Substitutions in an antibody Fv against a Pseudomonas SH3 domain-containing protein

Target, possibly one domain of the protein: MYLRASLLCLWLFSGVSQAAVSVNCSALAEKLSGTVPEFHPSVQGKVIGTGRLHFHEAPDEACANKKIFVIPGDSLTVYSSLEDESWLEVNFIAKDGEDYTGWVKADRVEIGKPYGAPPEDADDEAPVEDAQ

Starting Fv: VH: EVKLHQSGAELVNPGASVKISCKAPGYLFSIGPFEWVKQRPGHGLEWIGEIDPRKGETNYNEKFKDKATFTADTSSNTAYMQLSSLTSDDSAVYYCAKMSFLYWGQGTTVTVSS VL: DIELTQSPSSMYASLGERVTITCKASQDVSDDLNWFQQKPGKSPKTLIYHAANLMDGVPSRFSGSGSGQDYSLIISSLEFEDMGIYYCLQDDKLPATFGGGTKLELK

The predicted pose of the binder on its target:
């Protein structure tokens, strides 16, 4: 009878020990500022694949901004890449002239020429959803 | 400073093959294609072709399509060019370049003895 | 293939002179025209990209101009370290092609 009670205690203990490690996204972004290699000059990028590509405050899955995204066909300016090439720091200029800077997954971006600015005809892209 | 590091000079026999490497910084490896260029005294510069290291897509200058073969290895951030059936006309300095030729390797001298 | 014709093929100039090197393309290259310098025994160093944009760390005495088929590299006041060979290149259309070069020597 006591072995069954011990198994229940181990079950509860196992659940507690699996607590997720929280990420401080602003601290990660600040730590990377000035230390991530930048392209000189920046390069053009185009969003590829399917679905929304969310901007992240920092290059971590936990740091997604659910309200700021781009869609396939949108033009980006690409400033920098992590050394392992998993994340890109980018800028997007929406049709209303507002710009957004953040991190996106690199496999969702087709890299273009070193020019720094999105092509002018990219203005027909779907707008970024803004919760501000 | 961006550094593209190429493999060392090669002295080879006619009819042999040689494989030249070009290593990029990790953050730069997947950013656009690797470009390959041949330079001979009196012949200027010639584009051999390019490889997109993310997609594996290649574009060869028609002049070099039967001479050069491109590969890329993501685990080592290195692109390669193999030159086959070497002749004295293949004696040259070979460069790799990145980001639409904005960054250049130091060059690899290939000398075909004959 | 797009042919790039550089002029002059070689020139002598004095320190402090304004130097102009031209590159004519056989067809419109849509400003995808770069200029690079190569010193004896050295690898190429890009100076200008997209016709007129100066690379970081390149002295401001260098500039590029032009559009369509006609492009120029300008050195406003020649310095000793500017000796070498200057090339244009286009990558608007494959195959990418190079000018024949301009050898710049001090008088």
């Amino acid at each position: 009878m006591y072995l069954r009670a011990s198994l229940l205690c181990l079950w509860l203990f196992s659940g507690v020990s699996q607590a997720a490690v929280s990420v401080n996204c602003s601290a990660l972004a600040e730590k990377l500022s000035g230390t991530v290699p930048e392209f000189h000059p920046s390069v053009q990028g185009k969003v590829i694949g399917t679905g929304r590509l969310h901007f992240h405050e920092a290059p971590d899955e936990a740091c997604a901004n659910k309200k700021i995204f781009v869609i396939p066909g949108d033009s980006l300016t690409v400033y920098s890449s992590l050394e392992d090439e998993s994340w890109l720091e980018v800028n997007f200029i929406a049709k209303d002239g507002e710009d957004y800077t953040g991190w996106v997954k690199a496999d969702r971006v087709e890299i273009g020429k070193p020019y720094g600015a999105p092509p002018e005809d990219a203005d027909d892209e779907a707008p970024v959803e803004d919760a501000q | 400073e961006v550094k593209l590091h190429q493999s060392g000079a090669e002295l080879v026999n006619p009819g042999a093959s040689v494989k030249i490497s070009c290593k990029a910084p990790g953050y730069l490896f997947s950013i656009g294609p690797f470009e390959w260029v041949k330079q001979r005294p009196g012949h200027g510069l010639e584009w051999i072709g390019e490889i997109d290291p993310r997609k594996g897509e290649t574009n060869y200058n028609e002049k070099f399509k039967d001479k050069a073969t491109f590969t890329a290895d993501t685990s080592s951030n290195t692109a390669y060019m193999q030159l086959s059936s070497l002749t004295s006309d293949d004696s040259a300095v070979y460069y790799c370049a990145k980001m639409s030729f904005l960054y250049w390797g130091q060059g690899t001298t290939v000398t075909v003895s004959s | 293939d797009i042919e790039l014709t550089q002029s002059p093929s070689s020139m002598y100039a004095s320190l402090g002179e304004r130097v102009t090197i031209t590159c004519k393309a056989s067809q419109d290259v849509s400003d995808d025209l770069n200029w690079f310098q190569q010193k004896p025994g050295k690898s190429p160093k890009t100076l200008i990209y997209h016709a007129a944009n100066l690379m970081d760390g390149v002295p401001s005495r260098f500039s590029g101009s032009g559009s369509g088929q006609d492009y120029s590299l300008i050195i406003s006041s020649l310095e000793f370290e500017d000796m070498g060979i200057y090339y244009c290149l286009q990558d608007d259309k494959l195959p990418a092609t190079f000018g024949g070069g301009t050898k710049l020597e001090l008088k």

Binder residues are tagged HC (heavy chain) or LC (light chain), numbered sequentially along each chain; untagged residues belong to the target. The site includes a loop bearing Pro37, Phe39, His40 and Pro41, an acidic loop around Glu85, and a strand from Val109 to Lys113 leading into Pro114.

No binder here was made or assayed, so all structures and outcomes are computed. Each candidate is built from and compared with the reference, the best design so far, initially the starting Fv.

Candidate 1 has glycine in place of HC Leu28, which rests on Phe39, and tyrosine in place of LC Asp32, which forms a salt bridge with Lys113. What would you expect against the target?

Prediction: Weaker binding, likely. No reliable pose emerges. Losing either the nonpolar contact or the charge pair could be responsible.

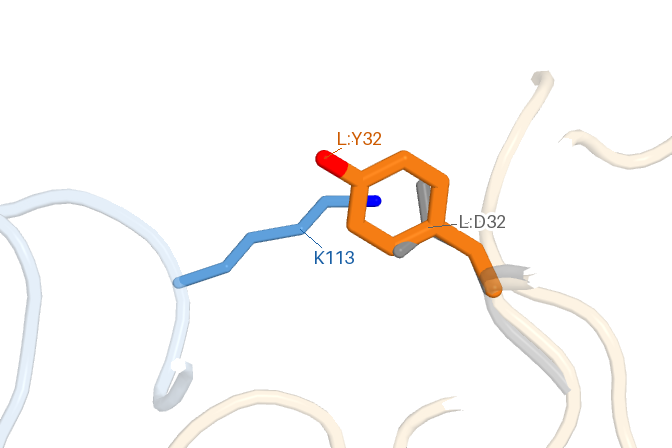
Tyrosine in place of LC Asp32 near Lys113, overlaid on the reference pose, with the old side chain gray, the new orange and target residues blue. Dashes in these pictures mark polar contacts in a single prediction; only those that persist from model to model count as bonds in the text.

Candidate 2 has glutamate in place of HC Tyr27, which lies against Pro37, Phe39 and Ser81, and proline in place of LC Met55, which grazes His40 and Pro41. Is this a step backward?

Prediction: Yes, binding worsens greatly, and the pose is uncertain. Glutamate probably suits neither the nonpolar patch nor the nearby Glu83 and Glu85, while proline may distort CDR-L2.

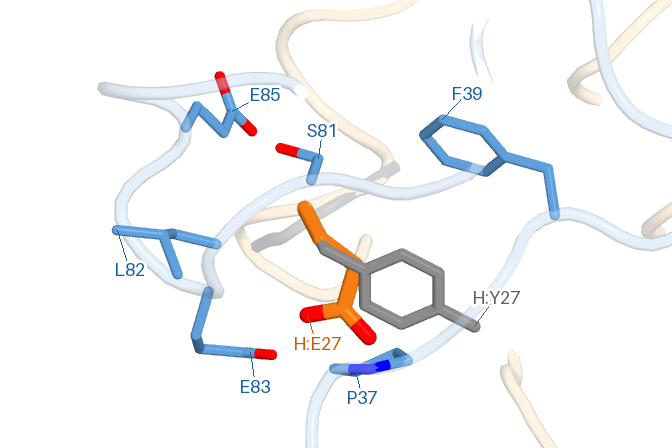
Glutamate in place of HC Tyr27 near Pro37, Phe39 and Ser81, overlaid on the reference pose.

Candidate 3 has histidine in place of HC Phe29, whose backbone hydrogen-bonds to Glu85, and glutamate in place of LC Met55, at the edge of His40 and Pro41. Is the interaction reinforced?

Prediction: No, likely badly undermined, with no dependable pose. Their modest contacts do not explain this; either side chain may support its own loop.

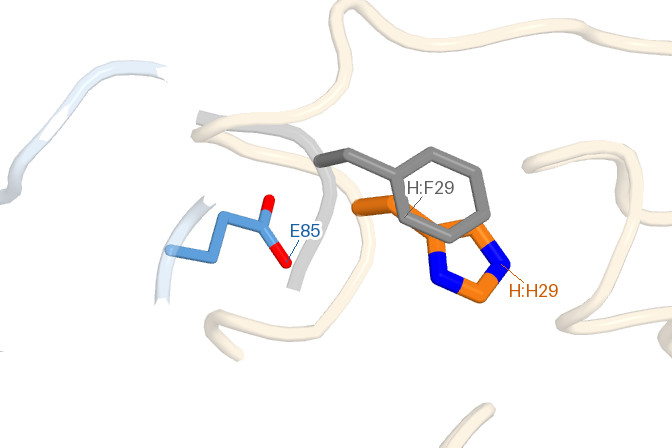
Histidine in place of HC Phe29, with Glu85.

Candidate 4 has isoleucine in place of HC Leu102, which touches Pro41 and Pro114, and glutamate in place of LC Asp92, which brushes Lys113. Is it a stronger or weaker binder?

Prediction: Neither; it is comparable. HC Ile102 keeps Pro114 but loses Pro41, and LC Glu92 still only brushes Lys113. Both substitutions preserve the chemistry, which probably explains the tolerance.

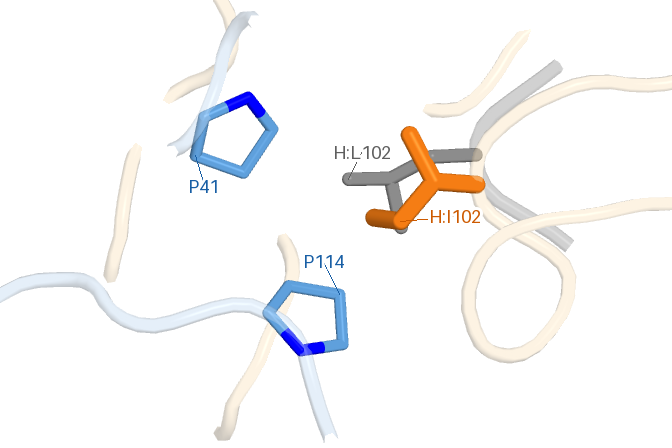
Isoleucine in place of HC Leu102, with Pro41 and Pro114.

Candidate 5 has tryptophan in place of HC Tyr27, on the Phe39 patch, and leucine in place of LC Asp32, the partner of Lys113. Would it bind any differently?

Prediction: Yes, far more weakly, without a settled pose. Tryptophan is aromatic but may be too bulky here, and leucine cannot pair with lysine's charge.

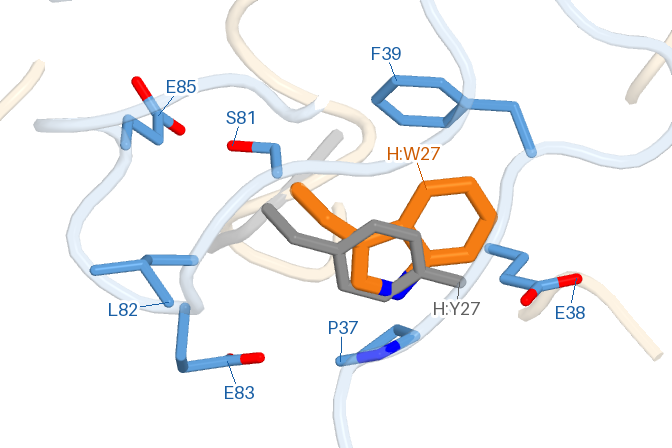
Tryptophan in place of HC Tyr27 near Pro37, Phe39 and Ser81, overlaid on the reference pose.

Candidate 6 has methionine in place of HC Leu28, beside Phe39, and lysine in place of LC Tyr49, a framework residue lying against Pro41 and Pro114. Would it outcompete the reference?

Prediction: No, it would plausibly lose by a wide margin. Its placement is unclear. Lysine is the more drastic substitution, since proline rings pack well against aromatic faces, but methionine may contribute.

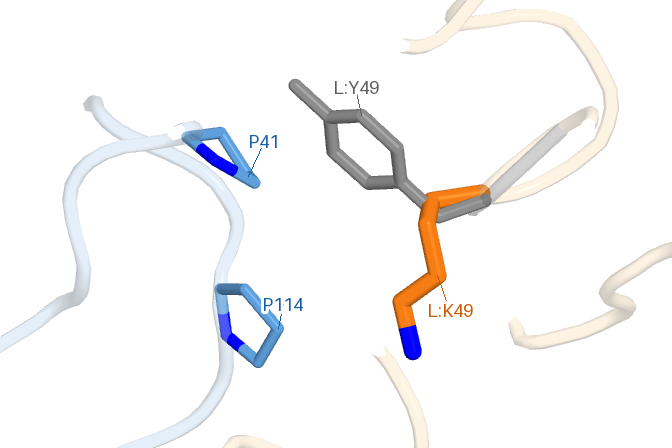
Lysine in place of LC Tyr49 near Pro41 and Pro114, overlaid on the reference pose.

Candidate 7 has glycine in place of LC Asp32, which pairs with Lys113, and glutamate in place of LC Asp56, which hydrogen-bonds to His40. What should happen to binding?

Prediction: It probably weakens, and no trustworthy pose results. Glycine leaves no side chain for Lys113, and the longer glutamate may overshoot His40.

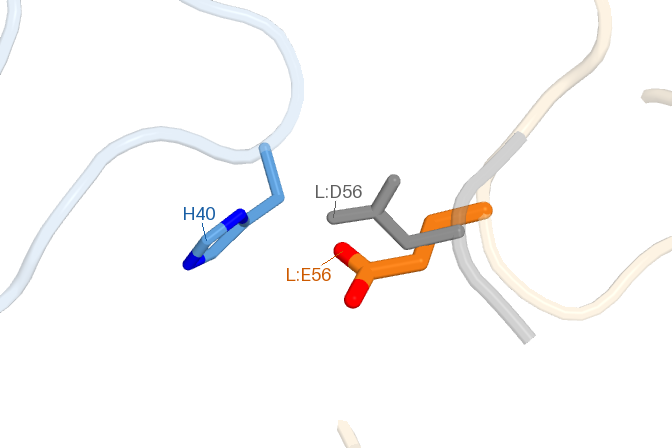
Glutamate in place of LC Asp56, with His40.

Candidate 8 has glycine in place of HC Ser30, which hydrogen-bonds to Glu85 through backbone and side chain, and tyrosine in place of LC Asp32, the partner of Lys113. Is this a step backward?

Prediction: No, more like standing still. HC Gly30 keeps the backbone bond, and LC Tyr32 lies along Lys113. Neither the hydroxyl nor that salt bridge seems essential, which points toward HC Gly28 as the trouble in candidate 1.

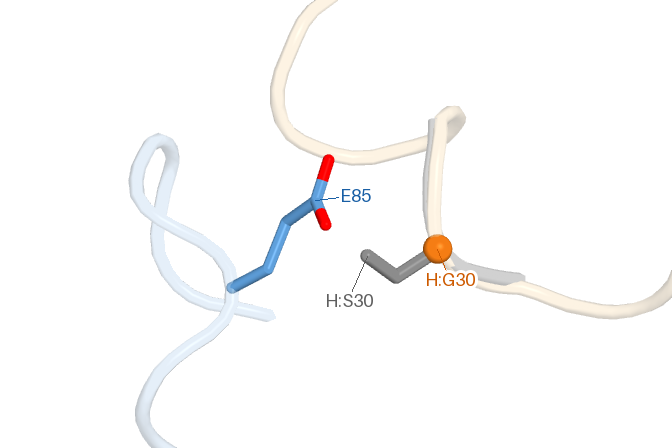
Glycine in place of HC Ser30 near Glu85, with the reference overlaid on the new pose.

Candidate 9 has serine in place of HC Tyr27, which covers Pro37 and Phe39, and tyrosine in place of HC Arg54, which hydrogen-bonds to the backbone of Ala106 and Val109. Is the interaction likely to be reinforced?

Prediction: No, severely undermined, with the pose unresolved. Serine is probably too small for the patch, and tyrosine cannot reproduce arginine's spread of hydrogen-bond donors.

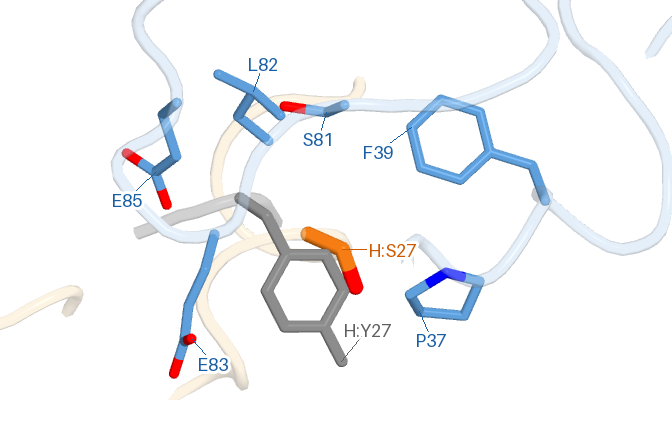
Serine in place of HC Tyr27, with Pro37, Phe39 and Ser81.

Candidate 10 has proline in place of HC Tyr27, again at the Phe39 patch, and glycine in place of LC Asp91, which holds Lys113 by a salt bridge and a backbone hydrogen bond. Would you call it stronger or weaker?

Prediction: Weaker, with no convincing pose. An aromatic ring and a charge pair disappear together, and either could matter.

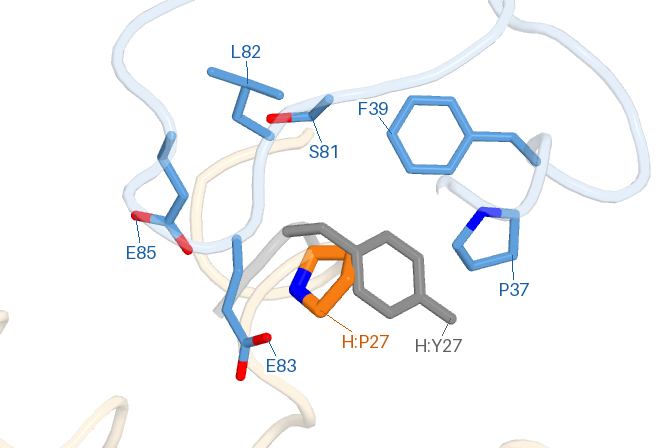
Proline in place of HC Tyr27, with Pro37, Phe39 and Ser81.

Candidate 11 has valine in place of HC Leu102, against Pro41 and Pro114, and histidine in place of HC Tyr103, which hydrogen-bonds to the His40 backbone. Would it bind differently from the reference?

Prediction: No, essentially the same. Valine keeps only Pro114, as isoleucine did, and histidine preserves the hydrogen bond. A smaller aliphatic residue and a different polar ring apparently suffice.

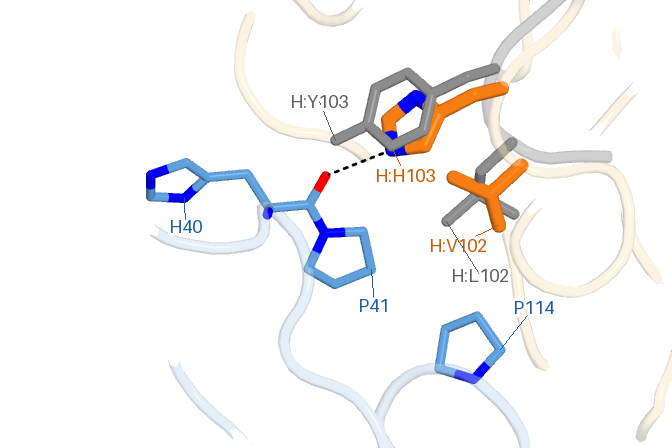
Valine in place of HC Leu102 and histidine in place of HC Tyr103, with His40, Pro41 and Pro114.

Candidate 12 has arginine in place of LC Tyr49, which meets Pro41 and Pro114, and histidine in place of LC Asp92, at the fringe of Lys113. Would it outcompete the reference?

Prediction: No, it would plausibly lose, and its pose is doubtful. As in candidate 6, a cation may be a poor partner for the prolines; removing an acid near Lys113 could also hurt.

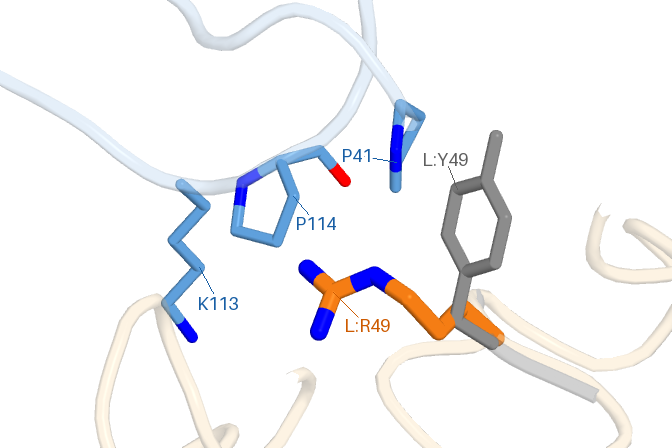
Arginine in place of LC Tyr49 near Pro41, Lys113 and Pro114, overlaid on the reference pose.

Candidate 13 has threonine in place of HC Gly32, which just reaches Ile111, and tyrosine in place of LC Asp32, salt-bridged to Lys113. What would you expect?

Prediction: Much stronger binding, probably, and this becomes the reference. LC Tyr32 lies along Lys113 and hydrogen-bonds to Gln44, while the HC Ile31 backbone gains a bond to Glu85. HC Thr32 still hardly touches Ile111 but may steady CDR-H1. The same tyrosine brought no gain in candidates 1 and 8, so threonine or the pairing probably matters.

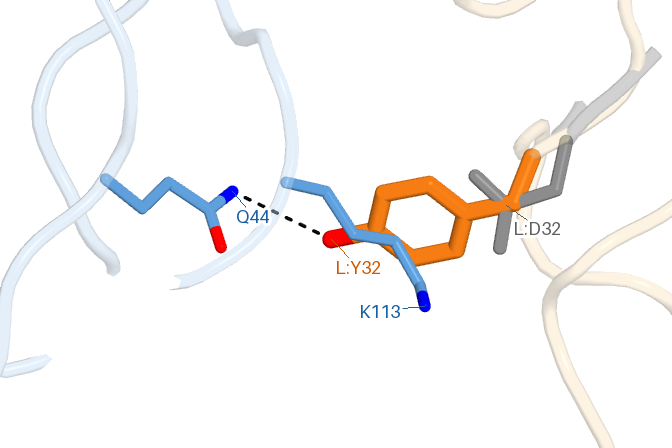
Tyrosine in place of LC Asp32, with Gln44 and Lys113.

Candidate 14 has tryptophan in place of HC Ser100, which touches Pro114, and serine in place of LC Ala52, which has no lasting target contact. Is this a step backward?

Prediction: No, a step forward, and both substitutions join the reference. HC Trp100 spreads over Ile111, Gly112 and Lys113, and the backbones of HC Gly26 and HC Tyr27 gain hydrogen bonds to Glu83 and Ser81, respectively. LC Ser52 stays off the target, so tryptophan's broad ring is the likelier cause, though it is never tried alone.

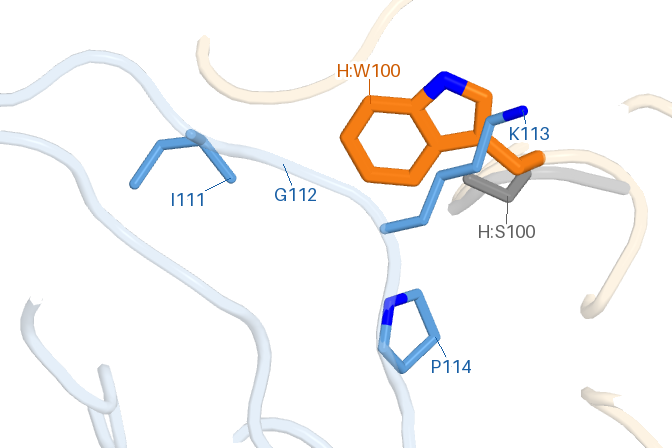
Tryptophan in place of HC Ser100, with Ile111, Gly112, Lys113 and Pro114.

Candidate 15 has methionine in place of HC Phe29, backbone-bonded to Glu85, and asparagine in place of LC Asp91, which grips Lys113. Is the interaction reinforced?

Prediction: No, likely undermined. LC Asn91 keeps the backbone bond but loses the salt bridge and packing. HC Met29 only grazes Glu85, and CDR-H1 loses contacts with Glu83, Ser81 and Phe39. LC Tyr32 regains a Gln44 bond that the reference lacks, apparently too little to compensate.

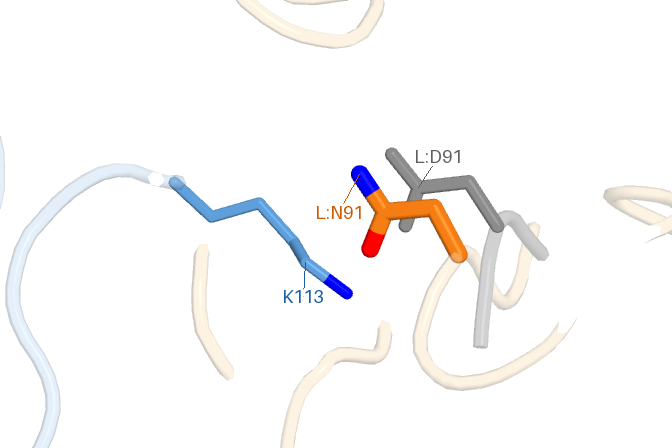
Asparagine in place of LC Asp91, with Lys113.

Candidate 16 has tyrosine in place of HC Arg54, bonded to the backbone of Ala106 and Val109, and leucine in place of HC Trp100, which covers Ile111 through Lys113. Is the result stronger or weaker?

Prediction: Far weaker. HC Tyr54 makes no lasting contact, and HC Leu100 reaches only Lys113 and Pro114. HC Met99 picks up Val43, but CDR-H1 loses bonds to Ser81, Glu83 and Glu85. Both substitutions remove contacts, so both may contribute.

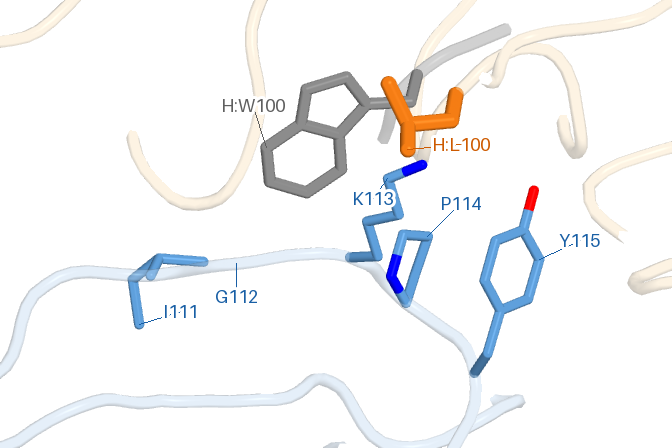
Leucine in place of HC Trp100, with target residues Ile111 through Tyr115.

The best design is candidate 14, carrying HC Thr32, HC Trp100, LC Tyr32 and LC Ser52. It is predicted to bind far better than the starting Fv, with moderate confidence in the modelled interface.

Final Fv: VH: EVKLHQSGAELVNPGASVKISCKAPGYLFSITPFEWVKQRPGHGLEWIGEIDPRKGETNYNEKFKDKATFTADTSSNTAYMQLSSLTSDDSAVYYCAKMWFLYWGQGTTVTVSS VL: DIELTQSPSSMYASLGERVTITCKASQDVSDYLNWFQQKPGKSPKTLIYHASNLMDGVPSRFSGSGSGQDYSLIISSLEFEDMGIYYCLQDDKLPATFGGGTKLELK

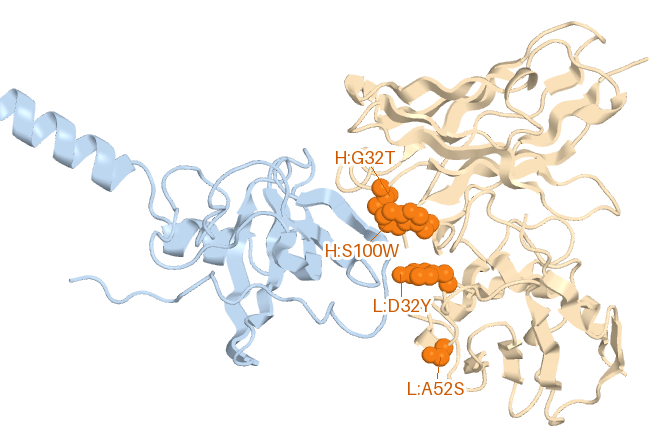
The final complex, with the target pale blue, the binder pale orange and side chains that differ from the start as orange spheres.

Because substitutions come in pairs, lessons about single positions are inferences. The predictions favor nonpolar cover for the Phe39 patch from HC Tyr27 and HC Leu28, with CDR-H1 backbone bonds to Ser81, Glu83 and Glu85. Along the strand, they favor arginine at HC 54 for the target backbone, a broad aromatic at HC 100 and an acid at LC 91 for Lys113. Tyrosine at LC 32 is favored when paired with threonine at HC 32, and tyrosine at LC 49 suits Pro41 and Pro114.

There is latitude for glycine at HC 30, smaller or differently branched aliphatics at HC 102, histidine at HC 103 and glutamate at LC 92. The predictions argue against replacing HC Tyr27, HC Leu28, HC Phe29, HC Arg54 or LC Met55, putting a cation at LC 49, or removing the charge at LC 91.